# Nanobody recognition of an RNA polymerase sigma subunit

The target was RNA polymerase subunit sigma from Alphaproteobacteria.

Target sequence: MRKPKLISRKGTAASAPTDDALLAAIAQSDITAFEQLHRKYFPKLMHFARRITSNSEIAEEVANDVLMTVWRTAGRFEGRSKPSTWIFGIAYRVAMKQRGRNERHAGNIELDEGLVADGIDTEQTVIRSRDLARAMAQLKPEQRAVVELTYFNGYLYTEIAEILDCPVGTVKTRMMTARRHLRKILNEGEEVTAPNEHKVA

Starting nanobody, numbered sequentially along the chain: EVQLVESGGGVVQPGGSLRLSCVASRIDVSRAFMAWYRQTPGNQRDWLATIYPSGGTFYADSVKGRFTVSRDNAKNTVYLQMNSLRPEDTALYYCRDYFGSYWGQGTLVTVSS

This is the structural model for those sequences.
């Protein structure tokens, strides 16, 4: 005799899986787990890729390619890092490979509602956000990635080092150089609103 | 031998509507991630929309709110309903298994005044 399912506790069935659990299930070809991961990460990957490549069409392609790669290679995730750092590592590599498709628009900053909608929507804040986005587009992609991962994604330098597959010292140097360049572009004698430096391992 | 046959393209005025169809053989659309793409001359194919095996849907920003992907599992067919069409929607439209490598001939949509 099996127990009736009518009295099963709802909380057990309603719990959202962790990213670790989703990757483990995806490694077992669980299509439902992949749908959940895809819905969660596509907006994040779109925003990251859009800012790295400065091209919304390339960004959509990058986000899709990243998630296809996750589907194919989830079994290679060994759990030594957070799922998000592993996924964003793939995203960085795919974005760098594909950024050359429309490079003549480097520095062309779109008013992407995804980019602007994340901030406070006052007229003065919007103007400063446009200036910062234009300045960011002038950075080398490797430096831009460090700033984006720190400031807009909240990663620690040690996590960024994992994402970029480089030493932490390289992350620090890229950030230092990026901040110097941003100060020069945005204003003389005034400090740029620099990405947060208090994130440490 | 996966085959995907797109149809329903044509000429339409701006603001108009079209419904594209994609009939699949040798693949079960109810168990696949099916997707729509489009291509303009001289450019790579751009992803537009995906329909999950669960029936959930997901759209590129450029078409969200205007295009609707759906499917009929009994006919093994995926649809793209396109509303409020604009001249920049002029393209060759493809459906595809999201993870597959097969590309069909596509169906041409022309939006012109």
């Amino acid at each position: 005799m099996r127990k009736p399912k009518l009295i099963s506790r709802k909380g057990t069935a309603a719990s959202a899986p962790t990213d670790d659990a989703l990757l483990a299930a995806i490694a077992q070809s669980d299509i439902t787990a992949f749908e959940q991961l895809h819905r969660k990460y596509f907006p994040k990957l779109m925003h990251f890729a859009r800012r790295i490549t400065s091209n919304s069409e390339i960004a959509e392609e990058v986000a899709n390619d990243v998630l296809m790669t996750v589907w194919r290679t989830a079994g290679r995730f060994e759990g030594r890092s957070k799922p998000s750092t592993w996924i964003f590592g793939i995203a960085y590599r795919v974005a760098m490979k594909q950024r050359g498709r429309n490079e003549r628009h480097a520095g062309n900053i779109e008013l992407d509602e995804g980019l602007v909608a994340d901030g406070i929507d006052t007229e003065q804040t919007v103007i400063r956000s446009r200036d910062l986005a234009r300045a960011m587009a002038q950075l080398k992609p490797e430096q831009r990635a460090v700033v984006e991962l720190t400031y807009f994604n909240g990663y620690l330098y040690t996590e960024i080092a994992e994402i970029l597959d480089c030493p932490v010292g390289t992350v620090k140097t890229r950030m230092m150089t990026a901040r110097r360049h941003l100060r020069k572009i945005l204003n003389e004698g005034e400090e740029v609103t620099a990405p947060n430096e208090h994130k440490v391992a | 031998e996966v085959q995907l046959v797109e149809s329903g393209g044509g000429v339409v005025q701006p603001g108009g509507s079209l419904r594209l169809s994609c009939v699949a053989s040798r693949i079960d659309v109810s168990r696949a991630f099916m997707a729509w793409y489009r291509q303009t001359p001289g450019n790579q194919r751009d992803w537009l929309a995906t329909i999950y095996p669960s029936g959930g849907t997901f759209y590129a920003d450029s078409v969200k709110g205007r295009f609707t992907v759906s499917r009929d599992n009994a006919k093994n067919t995926v649809y793209l309903q396109m509303n409020s069409l604009r001249p920049e929607d002029t393209a060759l439209y493809y459906c595809r298994d999201y993870f597959g490598s097969y590309w069909g001939q596509g169906t041409l949509v022309t939006v012109s005044s």

Every structure and outcome here reflects a computed view of the interface, and none was measured in a laboratory.

1. Swapping S to K at position 54, in the binder's CDR2, was predicted to be deleterious. S54 had hydrogen-bonded to target E35. Although lysine offered a complementary charge, the variant could not be placed reliably, suggesting that a short hydroxyl side chain suited this spot better.

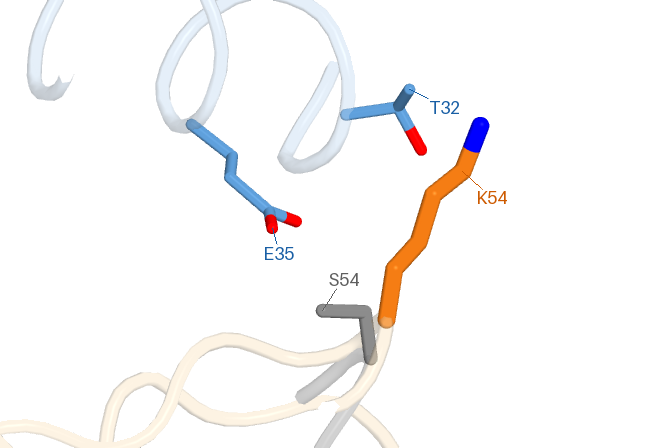
S to K at position 54 near target T32 and E35, with the old side chain gray, the new one orange and target residues blue. Each close-up shows one of several predicted models, with close polar atoms joined by dashes; the text follows the consensus of the predictions, so the two can differ.

2. The variant with F to R at position 33, in CDR1, was predicted to bind worse than the baseline, still the starting design. F33 had rested against target I31, F34 and E35. No dependable binding mode emerged with arginine, whose charge probably suited this partly hydrophobic patch poorly.

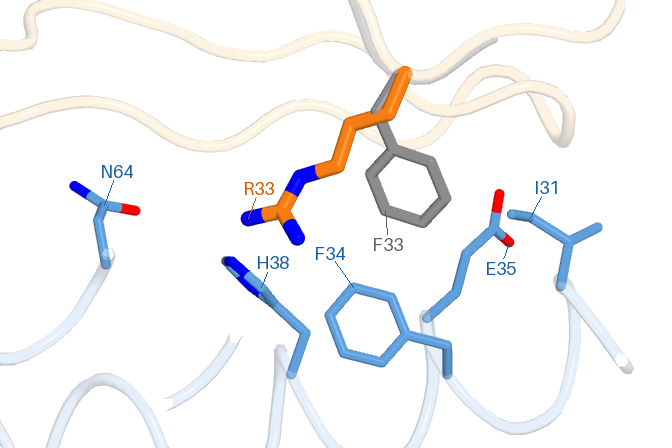
F to R at position 33, overlaid on the earlier pose, with target I31, F34, E35, H38 and N64.

3. Changing F to W at position 33 was also predicted to be deleterious. Tryptophan preserved aromatic character, yet the binder's placement became uncertain. The larger ring may not have fitted against target I31, F34 and E35.

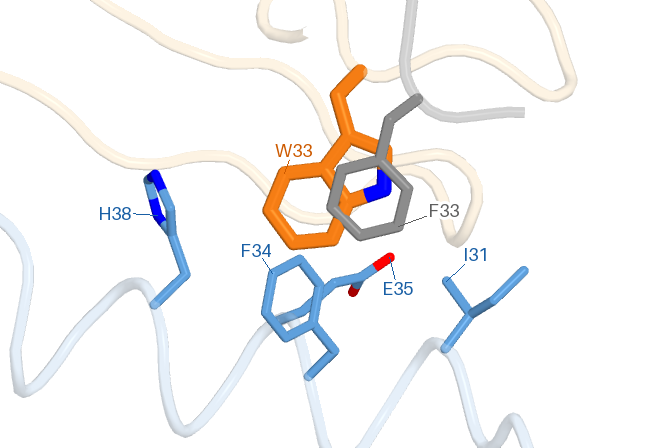
F to W at position 33, with target I31, F34, E35 and H38.

4. With Y to E at position 52, in CDR2, the nanobody was predicted to bind worse. Y52 had lain against target E35, H38 and R39 and hydrogen-bonded to H38. Glutamate gave no trustworthy complex, possibly because it brought a negative charge close to target E35.

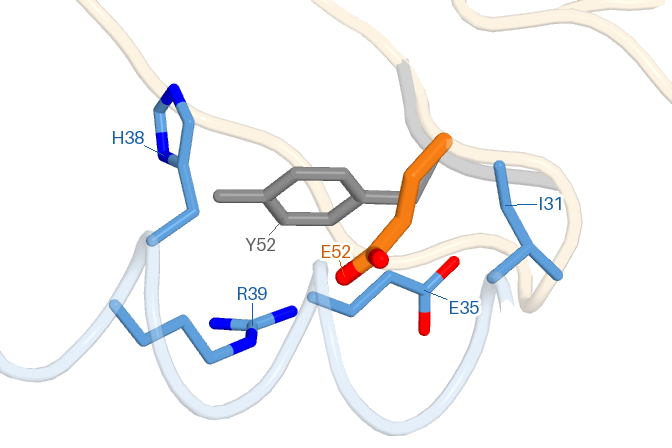
Y to E at position 52, overlaid on the earlier pose, with target I31, E35, H38 and R39.

5. Swapping Y to D at position 52 was likewise predicted to be deleterious. The shorter acid also left the binding mode unresolved. Any attraction to target R39 apparently failed to offset the cost of placing a carboxylate near target E35.

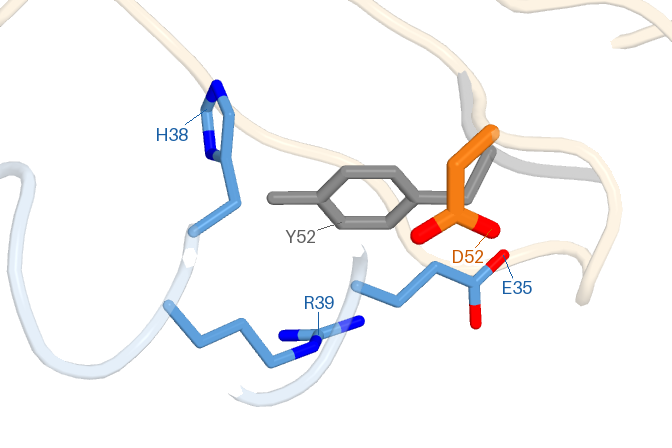
Y to D at position 52, overlaid on the earlier pose, with target E35, H38 and R39.

6. The variant carrying F to D at position 99, in CDR3, was predicted to bind worse. F99 had nestled against target F34, M68 and W71, and no reliable arrangement was found with aspartate. Stripping water from a charged group to meet this nonpolar surface would probably be costly.

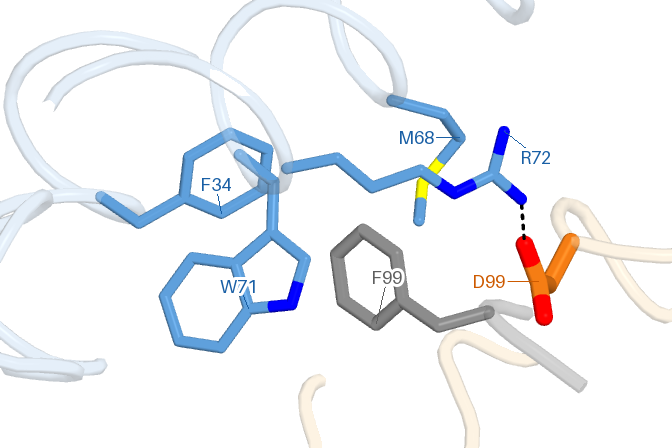
F to D at position 99, with target F34, M68, W71 and R72.

7. Changing Y to N at position 98, in CDR3, was predicted to be neutral. Y98 had leaned on target N64 and hydrogen-bonded to its side chain and backbone. Asparagine kept only the packing, suggesting that those bonds were dispensable in this setting. The swap was not retained.

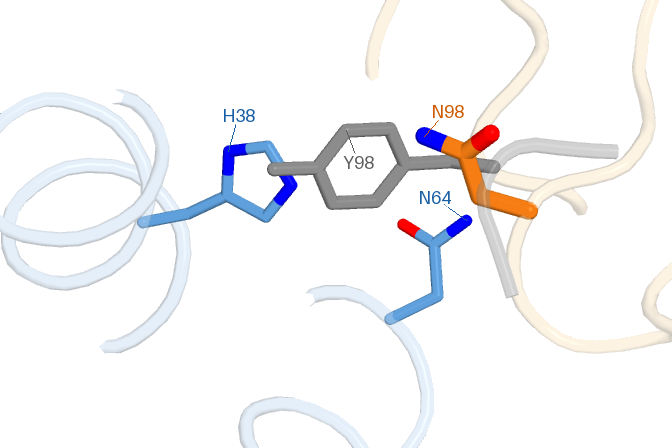
Y to N at position 98, with the old binder overlaid on the new pose near target H38 and N64.

8. Swapping F to K at position 99 was predicted to be deleterious. The contacts with target F34, M68 and W71 gave way to an uncertain placement. With both charges disfavored, this patch appeared to require a nonpolar partner.

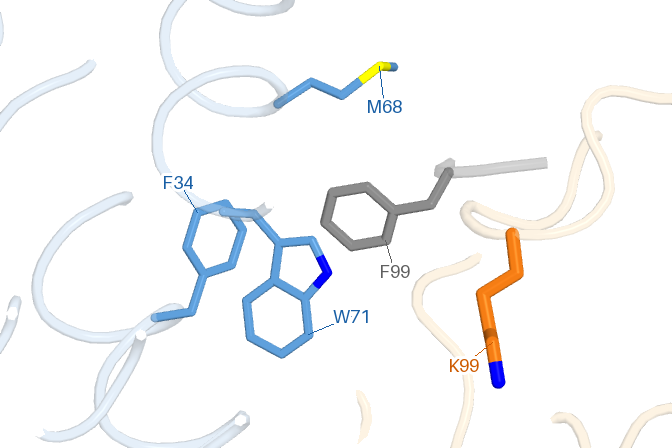
F to K at position 99, overlaid on the earlier pose, with target F34, M68 and W71.

9. With P to L at position 53, in CDR2, the nanobody was predicted to bind worse. P53 had touched target I31, but leucine, though hydrophobic, yielded no convincing complex. Proline's compactness or its restraint on the loop may have mattered.

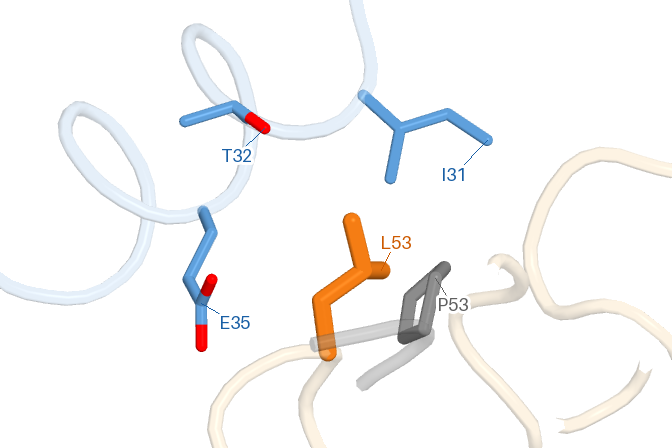
P to L at position 53, with target I31, T32 and E35.

10. Changing A to R at position 32, in CDR1, was predicted to be beneficial. Alanine had made no consistent target contact, and arginine only grazed target I31, while binder Y98 lost its packing against target N64. These contacts did not explain the gain. The variant became the baseline.

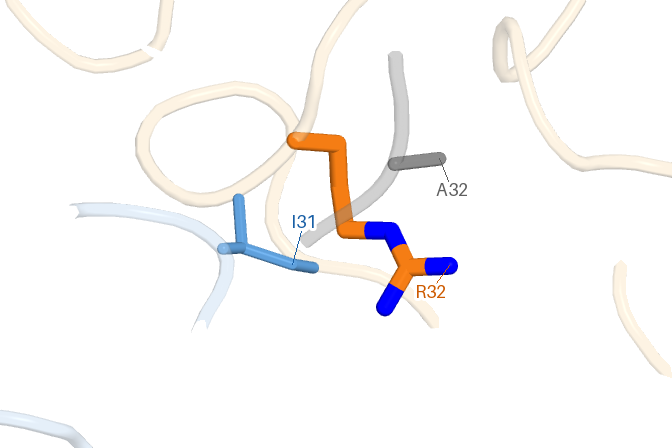
A to R at position 32, with target I31.

11. On the new baseline, Y to T at position 52 was predicted to be strongly deleterious. Removing the ring that had met target E35, H38 and R39 left the binder without a credible placement. This version of the interface seemed to depend on tyrosine's broad contact.

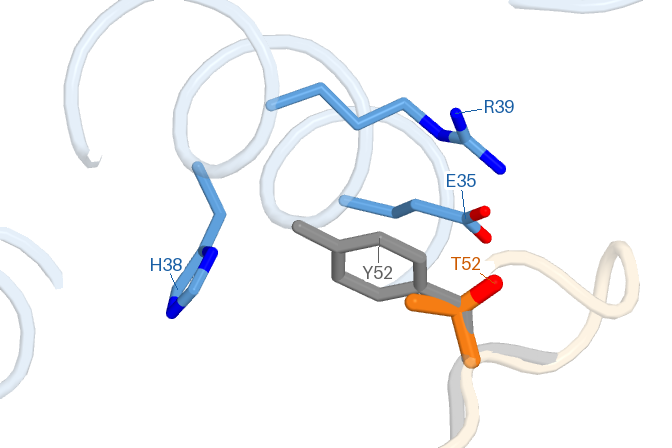
Y to T at position 52, overlaid on the earlier pose, with target E35, H38 and R39.

12. The variant with F to Y at position 99 was predicted to bind far worse. The swap added only a hydroxyl to the ring facing target F34, M68 and W71, yet the complex could no longer be modelled reliably. Extra polarity, extra length or both may have been responsible.

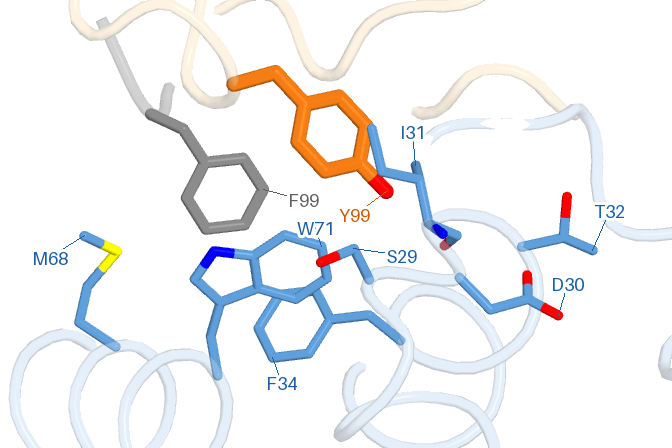
F to Y at position 99, overlaid on the earlier pose, with target residues including I31, F34, M68 and W71.

13. The variant with F to L at position 99 was predicted to bind far better. Leucine kept contact with target F34 and W71 but not M68. Elsewhere, binder W47 gained packing against target E60, and binder Y98 regained it against target N64. A smaller, still nonpolar side chain may have let the surrounding interface settle more closely. L99 joined R32 in the baseline.

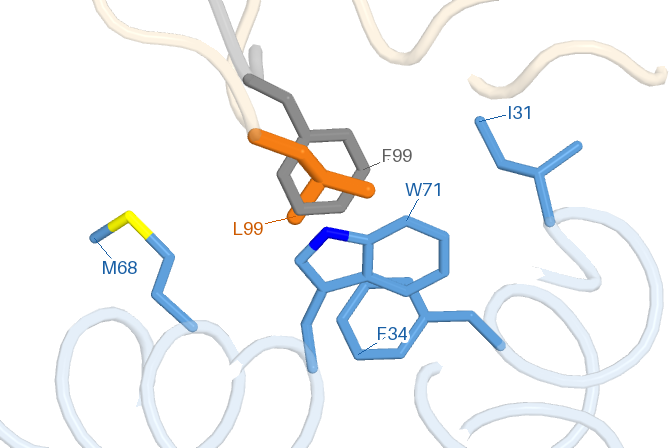
F to L at position 99, with target I31, F34, M68 and W71.

14. Swapping Y to S at position 98 was predicted to be strongly deleterious. In this baseline, Y98 had hydrogen-bonded to target H38 and N64 and rested against N64 and M68. Serine made only a backbone hydrogen bond with N64, and the binder shifted. Its Y37, Q44 and P53 gained contacts with target E60, S56 and E35, respectively, while its W47, S54 and F58 lost those with target N64, R39 and H38. Serine was perhaps too small to supply the packing that asparagine had kept, although that earlier swap was made on a different baseline.

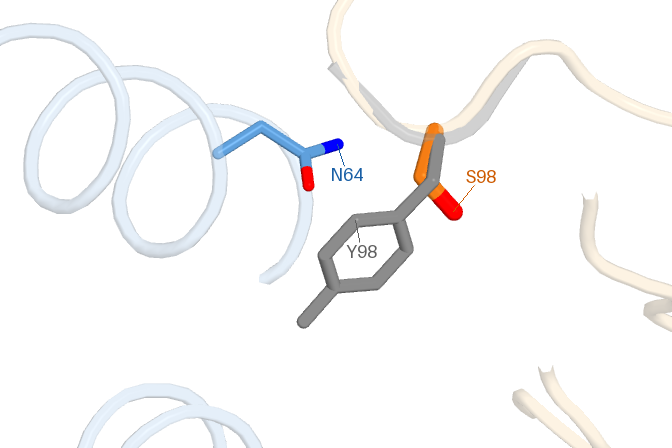
Y to S at position 98, with the old binder overlaid on the new pose near target N64.

15. With F to Y at position 33, the nanobody was predicted to bind worse. F33 had by then covered target I31, F34, E35 and H38. Tyrosine stayed against F34 and H38 and added a hydrogen bond to H38, but lost I31 and E35. The new bond apparently did not repay the lost packing.

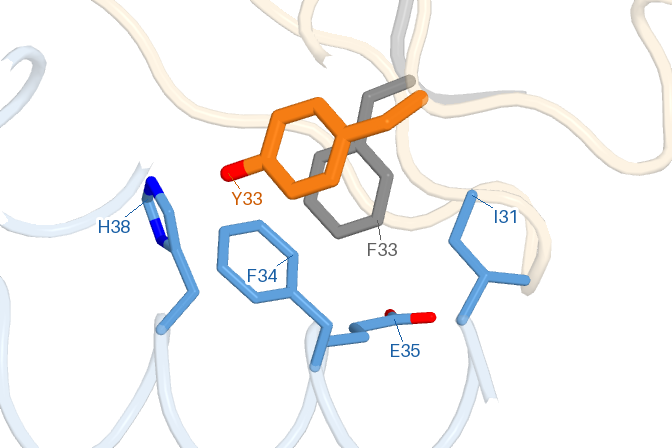
F to Y at position 33, with target I31, F34, E35 and H38.

16. Changing Y to T at position 52, now on the baseline containing L99, was predicted to be beneficial. Threonine gave up tyrosine's contacts with target H38 and R39, but stayed against target E35 and formed a hydrogen bond to it. Binder Y98 also gained contact with target F34. Only the leucine at position 99 distinguished this design from variant 11, so it may have seated the binder well enough for a small hydrogen-bond donor to replace the ring. T52 was carried forward.

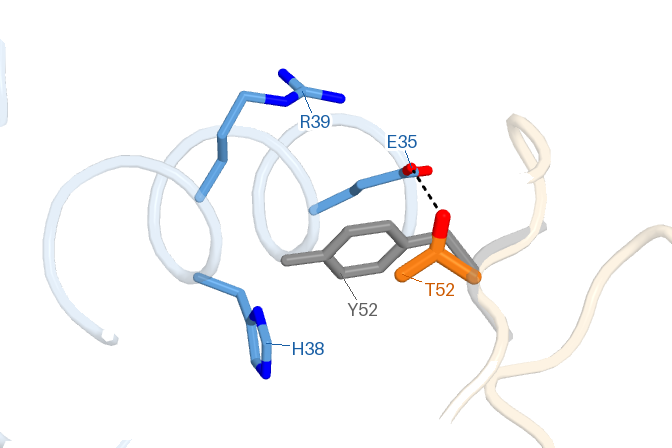
Y to T at position 52, with target E35, H38 and R39.

17. Swapping F to Q at position 33 was predicted to be strongly deleterious. Without the ring spanning target I31, F34, E35 and H38, no well-defined complex emerged. A flexible, polar amide probably could not replace that flat, nonpolar surface, and the baseline was kept.

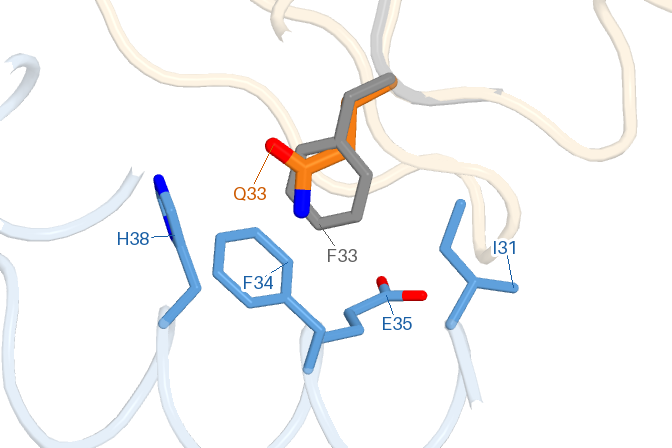
F to Q at position 33, overlaid on the earlier pose, with target I31, F34, E35 and H38.

The best design was variant 16, which combined A to R at position 32, Y to T at position 52 and F to L at position 99. Its interface was modelled with confidence, and it was predicted to bind far better than the starting nanobody.

Final sequence: EVQLVESGGGVVQPGGSLRLSCVASRIDVSRRFMAWYRQTPGNQRDWLATITPSGGTFYADSVKGRFTVSRDNAKNTVYLQMNSLRPEDTALYYCRDYLGSYWGQGTLVTVSS

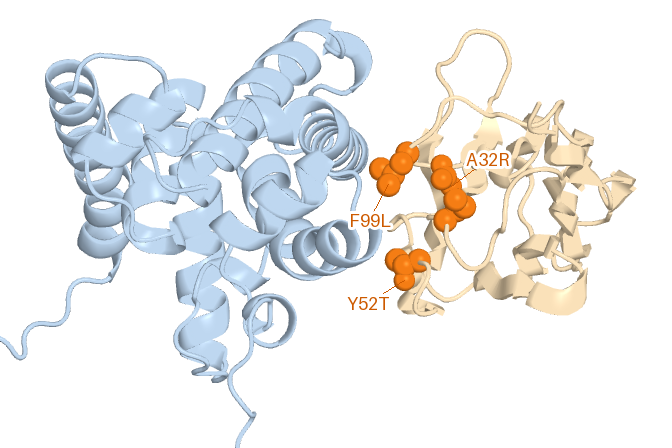
The whole final complex, with the target pale blue, the binder pale orange and the side chains that differ from the start as orange spheres.

The predictions favored closely fitted nonpolar side chains against the target's helices: phenylalanine at binder position 33, covering target I31, F34, E35 and H38, and leucine at 99, meeting target I31, F34 and W71. Binder Y98 extended this packing across target F34, N64 and M68, and binder P53 rested on target I31. Target E35 was best served by small hydroxyl side chains at binder positions 52 and 54, although T52 was favored only alongside L99. Arginine at 32 helped for no evident structural reason. Binder W47, F58, D61 and R96 completed the interface but were never varied.

The predictions argued against charge or tyrosine at binder position 99, larger or more polar residues at 33, acids at 52, leucine at 53, lysine at 54 and serine at 98. They also favored revisiting a rejected swap once the hydrophobic contacts elsewhere in the interface had changed.